The binder covers a mostly helical face of the bacterial UPF0234 protein CL658_03465. Charged and polar side chains dominate this surface, with tyrosines and isoleucines among them and loops at either end. The binder is a 78-residue minibinder that lays two helices against it.

Target sequence: MADKHSFDIISKINLQQLDDAINQALREISNRYDLKDSKTTLEFNNTDNILTLESENDYKLTAAKDIFNNHLIKRKISIKAFNFHDPEKATGSRIRQKATVQQGIPQEKSKEIVKFIKSLNTKTQAQITGDSLRVTGKKIDDLQTIIQELKNSSIDCAMSFENFK

Starting binder: RRRYSEEERREFEAAFQAFYDEFIQRMRDAEELAREVPESGDPQEIRELEEYFAQFRAHFLMRFNDFRRRYEEFRRQQ

Modelled complex:
Amino acid sequence: MADKHSFDIISKINLQQLDDAINQALREISNRYDLKDSKTTLEFNNTDNILTLESENDYKLTAAKDIFNNHLIKRKISIKAFNFHDPEKATGSRIRQKATVQQGIPQEKSKEIVKFIKSLNTKTQAQITGDSLRVTGKKIDDLQTIIQELKNSSIDCAMSFENFK
Amino acid sequence: RRRYSEEERREFEAAFQAFYDEFIQRMRDAEELAREVPESGDPQEIRELEEYFAQFRAHFLMRFNDFRRRYEEFRRQQ
Repeated sequence: MADKHSFDIISKINLQQLDDAINQALREISNRYDLKDSKTTLEFNNTDNILTLESENDYKLTAAKDIFNNHLIKRKISIKAFNFHDPEKATGSRIRQKATVQQGIPQEKSKEIVKFIKSLNTKTQAQITGDSLRVTGKKIDDLQTIIQELKNSSIDCAMSFENFK
Repeated sequence: RRRYSEEERREFEAAFQAFYDEFIQRMRDAEELAREVPESGDPQEIRELEEYFAQFRAHFLMRFNDFRRRYEEFRRQQ
């Protein structure tokens, strides 16, 4: 009972909104004069959480990626959740670029967040629970301070704060 | 001396027009998003918007410089 308060730190992408962003990006690409014949594809595999972008050349790949990011931003989907790797050669002199899509907080980022919270010197505990974190403390003000500092931090991880108790 | 066909010139001009139209559309999107951010005041949303525009500006400059180089080559062939 002892006046304990908590919240969870999570990272979760709404897959319907992601699908909508993909479809709208592909529609915009198909209507652009300079991109309509590029046979650009943008596909998300939710089994391995890999997004694959493929296009005719590097210029068109970059343009398509910018279009996709615009549709993410319009839907308030965090671009931090998409970790794009270096472009690679694909069949027929095409260019392909894959992104790891974060569903849940990666373990290395969870450790970074725990370290950051500790550096704030509040009387709180941060515990990694699978692909999320739980922060517990006696004073609500300490928890609010942690949330504010995390929002202002440069930690490269999409984060949401939920389950306040 | 290498001469470019009328078809090559038209393709270059069409590609540049599409690039310019993209820039204008993104500026309109930026204006719309900028009107929304002060209402929320959420520092995470502000930072993500700033990162998006920083990336867009970097990509725009790269593509603009590429078009400028291609245009100068096109002009020297005239």

All structures and outcomes here come from prediction, and none is measured in an experiment. Each round makes substitutions in the incumbent, the best binder so far, which at first is the starting design.

## Round 1

The short version for Glu45 to Ala with Arg63 to His: binding is predicted to worsen. In the incumbent's second helix, Glu45 forms a salt bridge with target Lys76, while Arg63 forms one with target Asp66 and rests on target Tyr59 and Ala63. Neither replacement is well suited to a salt bridge. The variant has no reliable docked position, so its contacts cannot be read.

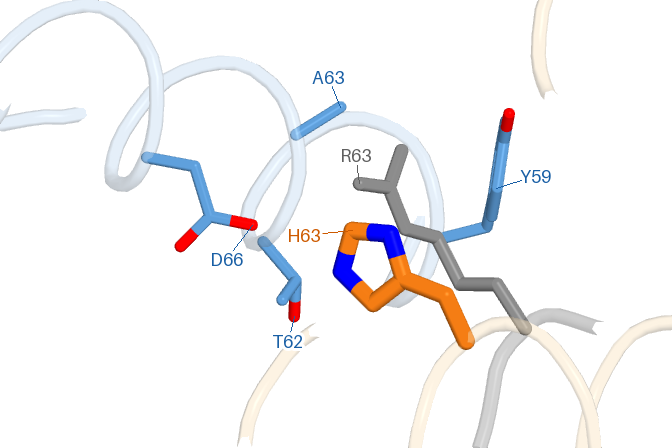
Arg63 to His near target Tyr59, Thr62, Ala63 and Asp66, with the old side chain gray, the new one orange and target residues blue. Here and below, any dashes link polar atoms that lie close in one sampled model; the description keeps to bonds found in a majority of the models.

## Round 2

Glu22 to Lys and Asp42 to Pro in the binder: a poorer predicted binder than the incumbent. Glu22, on the first helix, pairs with target Arg32, so lysine plausibly turns attraction into repulsion. Asp42, in the connecting loop, only grazes target Lys151. The model cannot place this variant with confidence.

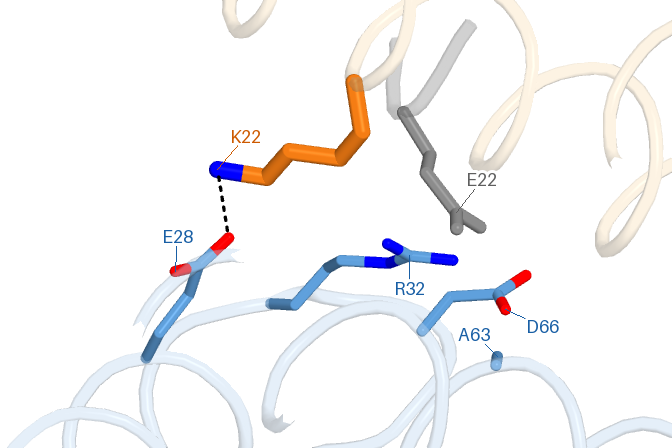
Glu22 to Lys beside target Glu28, Arg32, Ala63 and Asp66.

## Round 3

The variant with Ala18 to Asn and Glu22 to Tyr looks, in the model, like a worse binder than the incumbent. Ala18 sits against target Asp34, where a larger side chain may not fit, and tyrosine cannot keep the salt bridge to target Arg32. Docking is again uncertain.

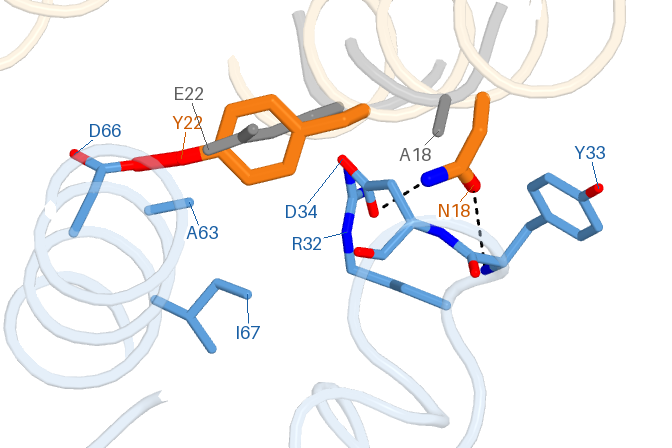
Glu22 to Tyr and Ala18 to Asn, with target Arg32, Tyr33, Asp34 and Asp66.

## Round 4

Grafting Ala14 to Arg and Arg26 to Met onto the incumbent loosens its predicted grip. On the first helix, Ala14 touches target Tyr33, while Arg26 pairs with target Glu28 and lies across target Ile67 and Asn70. Crowding at the first site or lost charge at the second could be responsible, but no dependable complex emerges.

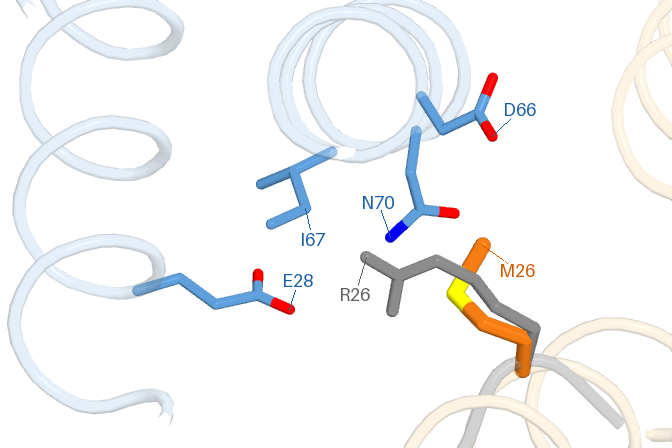
Arg26 to Met among target Glu28, Asp66, Ile67 and Asn70.

## Round 5

With Phe19 to Met and Glu45 to Phe in place, the target is predicted to be engaged better than by the incumbent. Phe19 only brushes target Asp34 and Tyr59, and Met19 makes no lasting contact. Phe45 lies against target Lys76, whose long aliphatic stem suits an aromatic ring, and binder Glu36 takes over the salt bridge. This double hold may outweigh the lost packing of binder Ala18 and Phe67. Both substitutions carry forward.

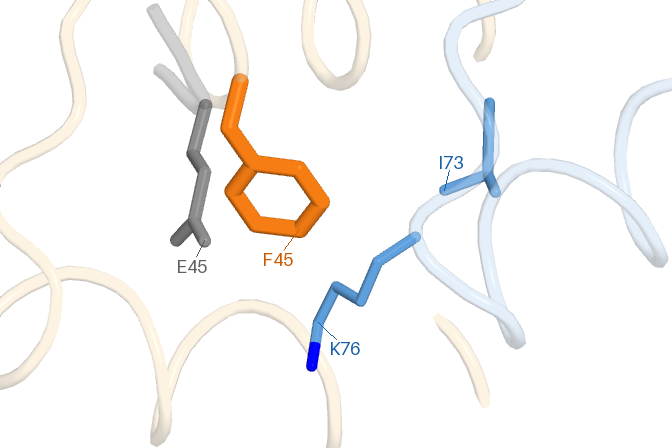
Glu45 to Phe next to target Ile73 and Lys76.

## Round 6

The short version for Glu48 to Leu with Gln55 to Tyr: binding is expected to weaken. Glu48 hydrogen-bonds to target Ser78 and the backbone of target Ile79, whereas leucine merely rests against target Lys76 and Ser78. Gln55 has no steady partner, and Tyr55 gains hydrogen bonds to target Asp66 and Asn69. That gain apparently fails to repay the loss at position 48 and of contacts from binder Pro43, Tyr52 and His59.

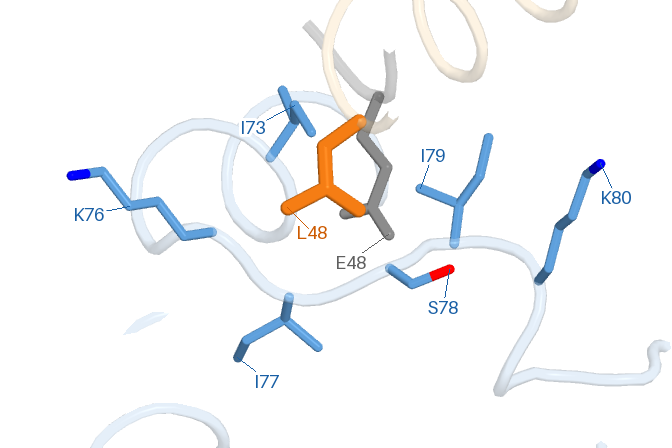
Glu48 to Leu beside target Lys76, Ser78, Ile79 and Lys80.

## Round 7

Gln44 to Trp and Arg63 to Leu in the binder: a much poorer predicted binder than the incumbent. Gln44, near the start of the second helix, skims target Ser78, Lys80, Lys151 and their neighbours, a nook that may be too small for tryptophan. Arg63 now packs on target Tyr59, close to the like-charged target Arg32. Leucine removes that repulsion, yet the variant finds no convincing placement.

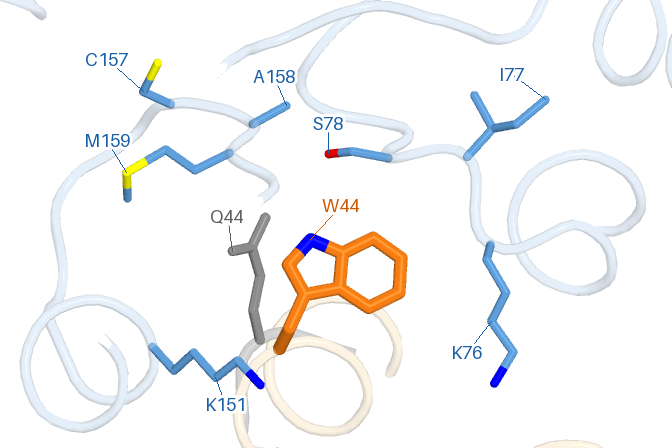
Gln44 to Trp near target Ser78, Lys151, Cys157 and Met159.

## Round 8

The variant with Gln44 to Gly and Arg63 to Phe looks like a worse binder than the incumbent in the prediction. It still docks, with Phe63 spread over target Tyr59, Thr62 and Ala63, while Gly44 keeps only a faint touch on target Lys151. The contacts do not explain the decline, though glycine may destabilize the helix.

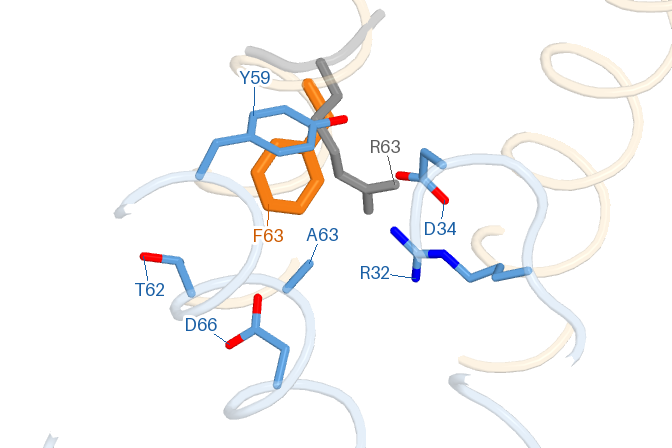
Arg63 to Phe with target Arg32, Tyr59, Thr62 and Ala63.

## Round 9

Grafting Asp29 to Gln and Gln44 to Tyr onto the incumbent greatly loosens its modelled grip. Asp29, on the first helix, hydrogen-bonds to target Asn70 and pairs with target Lys74. Glutamine lacks that charge, and position 44 again receives a bulky ring. Either could explain why no clear binding mode remains.

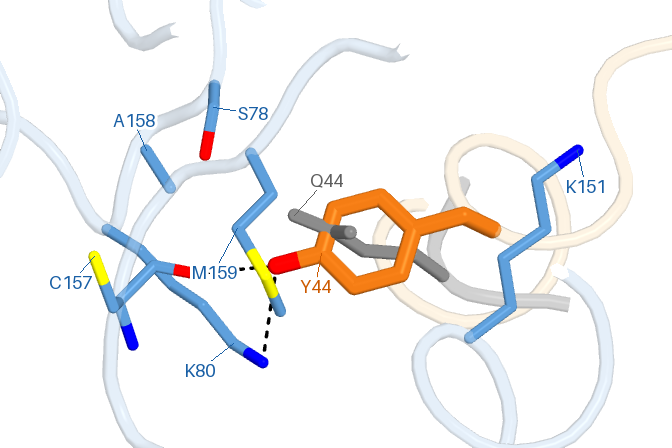
Gln44 to Tyr near target Ser78, Lys80, Lys151 and Met159.

## Round 10

With Glu22 to Trp and Arg26 to Tyr in place, the target is predicted to be engaged far worse than by the incumbent. The original residues form complementary salt bridges with target Arg32 and Glu28. Large neutral rings can replace neither, which may be why the docking becomes unreliable.

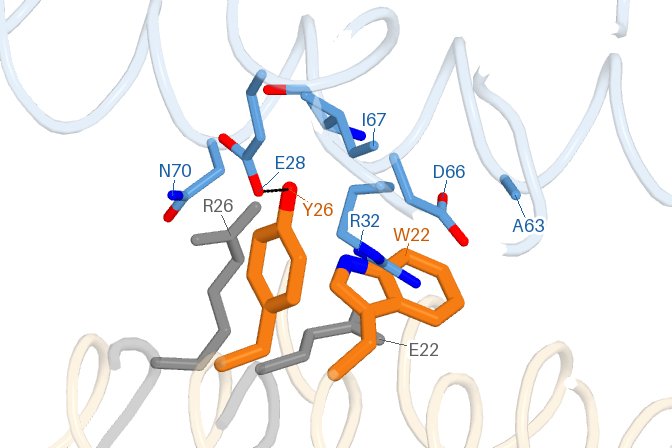
Arg26 to Tyr and Glu22 to Trp, with target Glu28, Arg32, Ile67 and Asn70.

## Round 11

The short version for Glu11 to Gln with Arg63 to Gly: much worse predicted binding. Glu11, early in the first helix, hardly reaches target Tyr33. Glycine removes the side chain resting on target Tyr59 and favors helices poorly, making it the likelier cause, although the variant has no trustworthy placement to inspect.

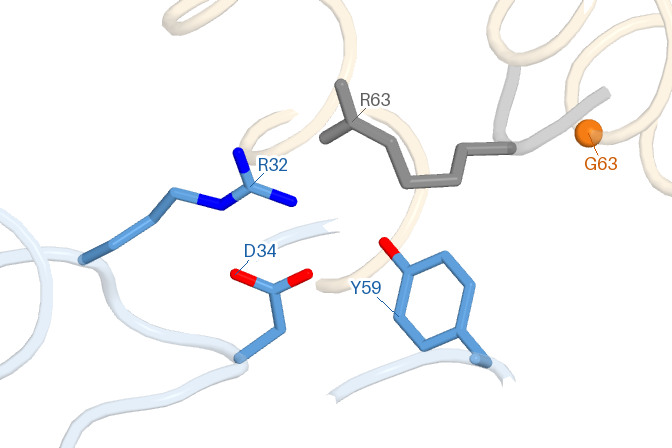
Arg63 to Gly near target Arg32, Asp34 and Tyr59.

## Round 12

Asp29 to Asn and Glu48 to Lys in the binder: computed to be a far poorer binder than the incumbent. Asparagine keeps the shape of Asp29 but not its charge for target Lys74. Lysine cannot accept the hydrogen bonds from target Ser78 and Ile79, and it brings positive charge near target Lys80. The model settles on no arrangement.

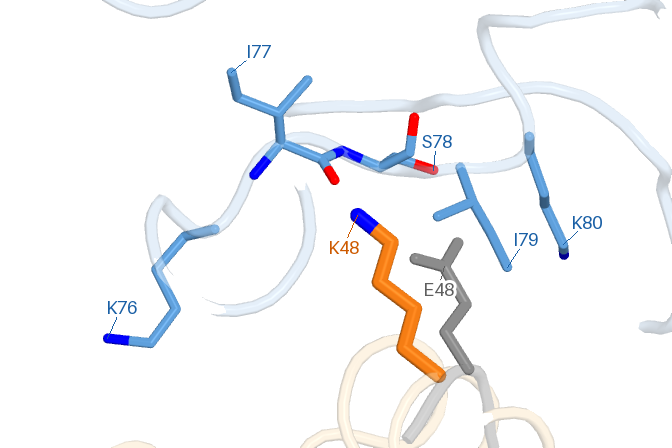
Glu48 to Lys, laid onto the earlier design's pose, beside target Lys76, Ser78, Ile79 and Lys80.

## Round 13

The variant with Arg47 to Ser and Tyr52 to Ala looks like a better predicted binder than the incumbent. Both sites, on the second helix, give up contacts. Arg47 hydrogen-bonds to the backbone of target Ser153 but sits near target Lys80, and serine withdraws from both. Tyr52 covers target Asp66, Asn69, Asn70 and Ile73, while alanine just grazes Ile73.

Relieved repulsion and reduced bulk may let the helices reseat. Binder Phe45 now reaches target Ile73 and binder Leu33 meets target Lys74, although binder Arg26 loses its salt bridge to target Glu28. Both substitutions are kept.

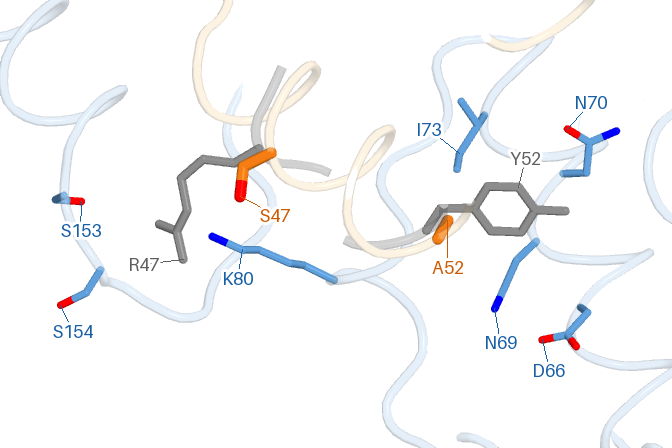
Tyr52 to Ala and Arg47 to Ser, with target Asp66, Asn70, Ile73, Lys80 and Ser153.

## Round 14

Grafting Gln44 to Leu and Glu48 to Arg onto the incumbent sharply loosens its expected grip. Arginine, like lysine, cannot stand in for the carboxylate at target Ser78 and Ile79, and leucine puts a nonpolar group near target Lys80 and Lys151. No credible complex is available to separate the effects.

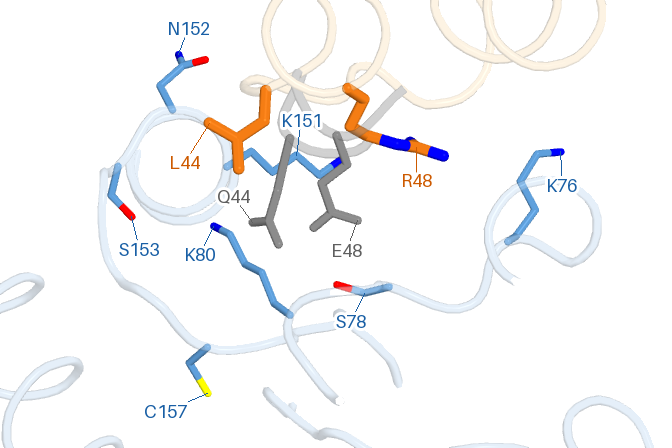
Gln44 to Leu and Glu48 to Arg, laid onto the earlier design's pose, near target Ser78, Lys80 and Lys151.

## Round 15

With Pro43 to His and Phe67 to Met in place, the target is predicted to be engaged far better than by the incumbent. Pro43 simply packs against target Lys151. His43 makes backbone hydrogen bonds with target Lys151 and Asn152 and rests on Asn152, while nearby binder Ser40 gains hydrogen bonds to target Gln148. Proline has no backbone NH, so replacing it plausibly enables this network. Met67 touches target Tyr33 as Phe67 does, which points to position 43 without isolating it. The pair joins the incumbent.

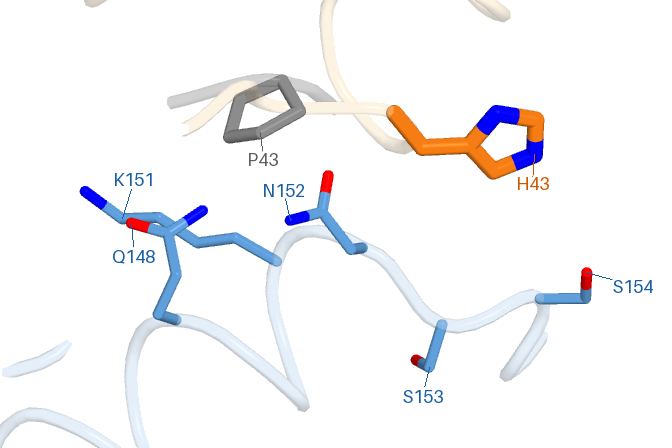
Pro43 to His beside target Gln148, Lys151, Asn152 and Ser153.

## Round 16

The short version for Arg26 to Tyr with Phe56 to Ala: predicted binding falls steeply. Arg26 packs on target Asn70, and Phe56, midway along the second helix, on target Asp66. Arg26 has already lost its salt bridge, so altered packing is the more plausible reason the variant no longer docks convincingly.

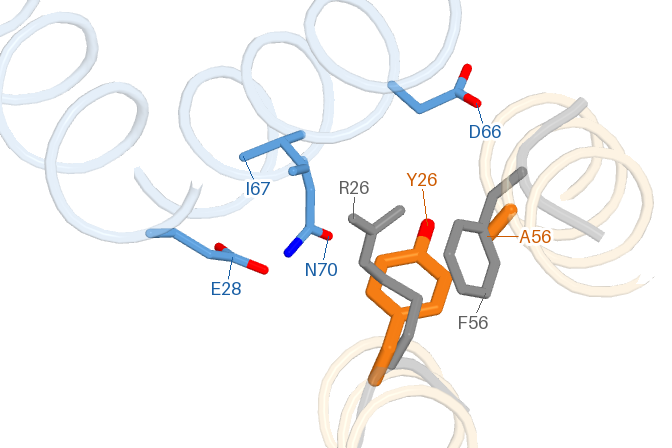
Arg26 to Tyr and Phe56 to Ala, laid onto the earlier design's pose, with target Glu28, Asp66, Ile67 and Asn70.

## Round 17

His43 to Gln and Gln55 to Arg in the binder: predicted to be about on par with the incumbent. Gln43 reproduces the contacts with target Lys151 and Asn152, suggesting that the backbone matters more here than the histidine ring. Arg55, like Gln55, only skims target Asp66. The incumbent stays.

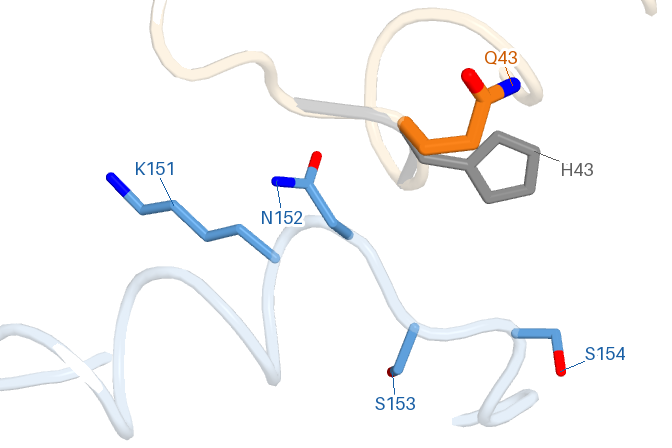
His43 to Gln beside target Lys151, Asn152, Ser153 and Ser154.

## Round 18

The variant with Phe53 to Leu and Arg63 to Ile looks, by computation, like a far worse binder than the incumbent. Arg63 now forms a salt bridge with target Asp34 and packs on target Tyr59 and Ala63. Isoleucine lacks both its charge and its reach. Phe53 has no regular target contact but may support the fold. The variant's placement is unresolved.

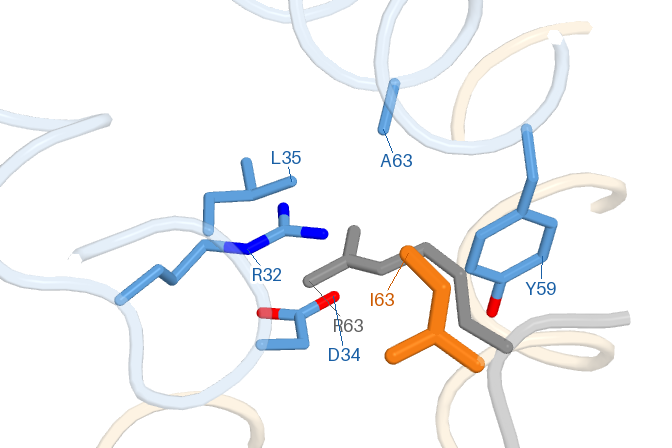
Arg63 to Ile among target Arg32, Asp34, Tyr59 and Ala63.

## The best design

The round 15 design is the best overall, with a confidently modelled interface and far better predicted binding than the start. It carries Phe19 to Met, Pro43 to His, Glu45 to Phe, Arg47 to Ser, Tyr52 to Ala and Phe67 to Met.

Final binder: RRRYSEEERREFEAAFQAMYDEFIQRMRDAEELAREVPESGDHQFISELEEAFAQFRAHFLMRFNDMRRRYEEFRRQQ

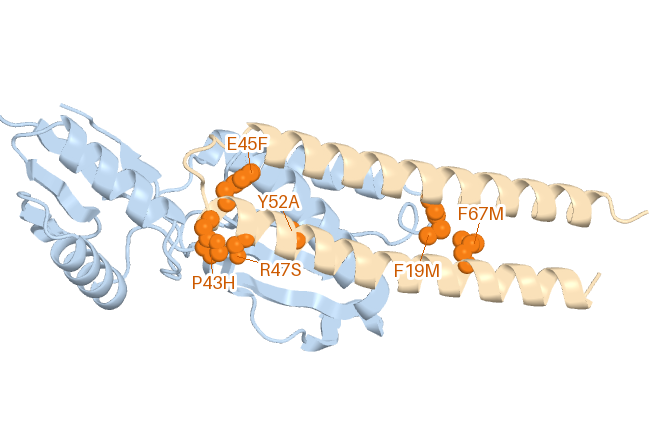
The whole final complex, with the target pale blue, the binder pale orange and side chains that differ from the start as orange spheres.

## What this target wants

Substitutions always come in pairs, so each preference is an inference. The predictions favor acidic binder residues at 22, 29 and 36, facing target Arg32, Lys74 and Lys76, and glutamate at 48 to accept hydrogen bonds from target Ser78 and Ile79.

They also favor a binder backbone at 40 to 44 that can hydrogen-bond with target Gln148, Lys151 and Asn152. Histidine or glutamine serves at 43, and Gln44 reaches target Lys80 and Ser153.

Along the helices, the favored binder has Phe45 against target Ile73 and Lys76, Arg26 on target Asn70, Phe56 and His59 on target Asp66, and Arg63 across target Asp34 and Tyr59. Small residues are favored at 47 and 52, at least together.

The predictions argue against proline at 43, glycine or large hydrophobic residues at 44, positive charge at 47 or 48 near target Lys80, loss of the acids at 22 and 29, and replacement of the arginines at 26 and 63.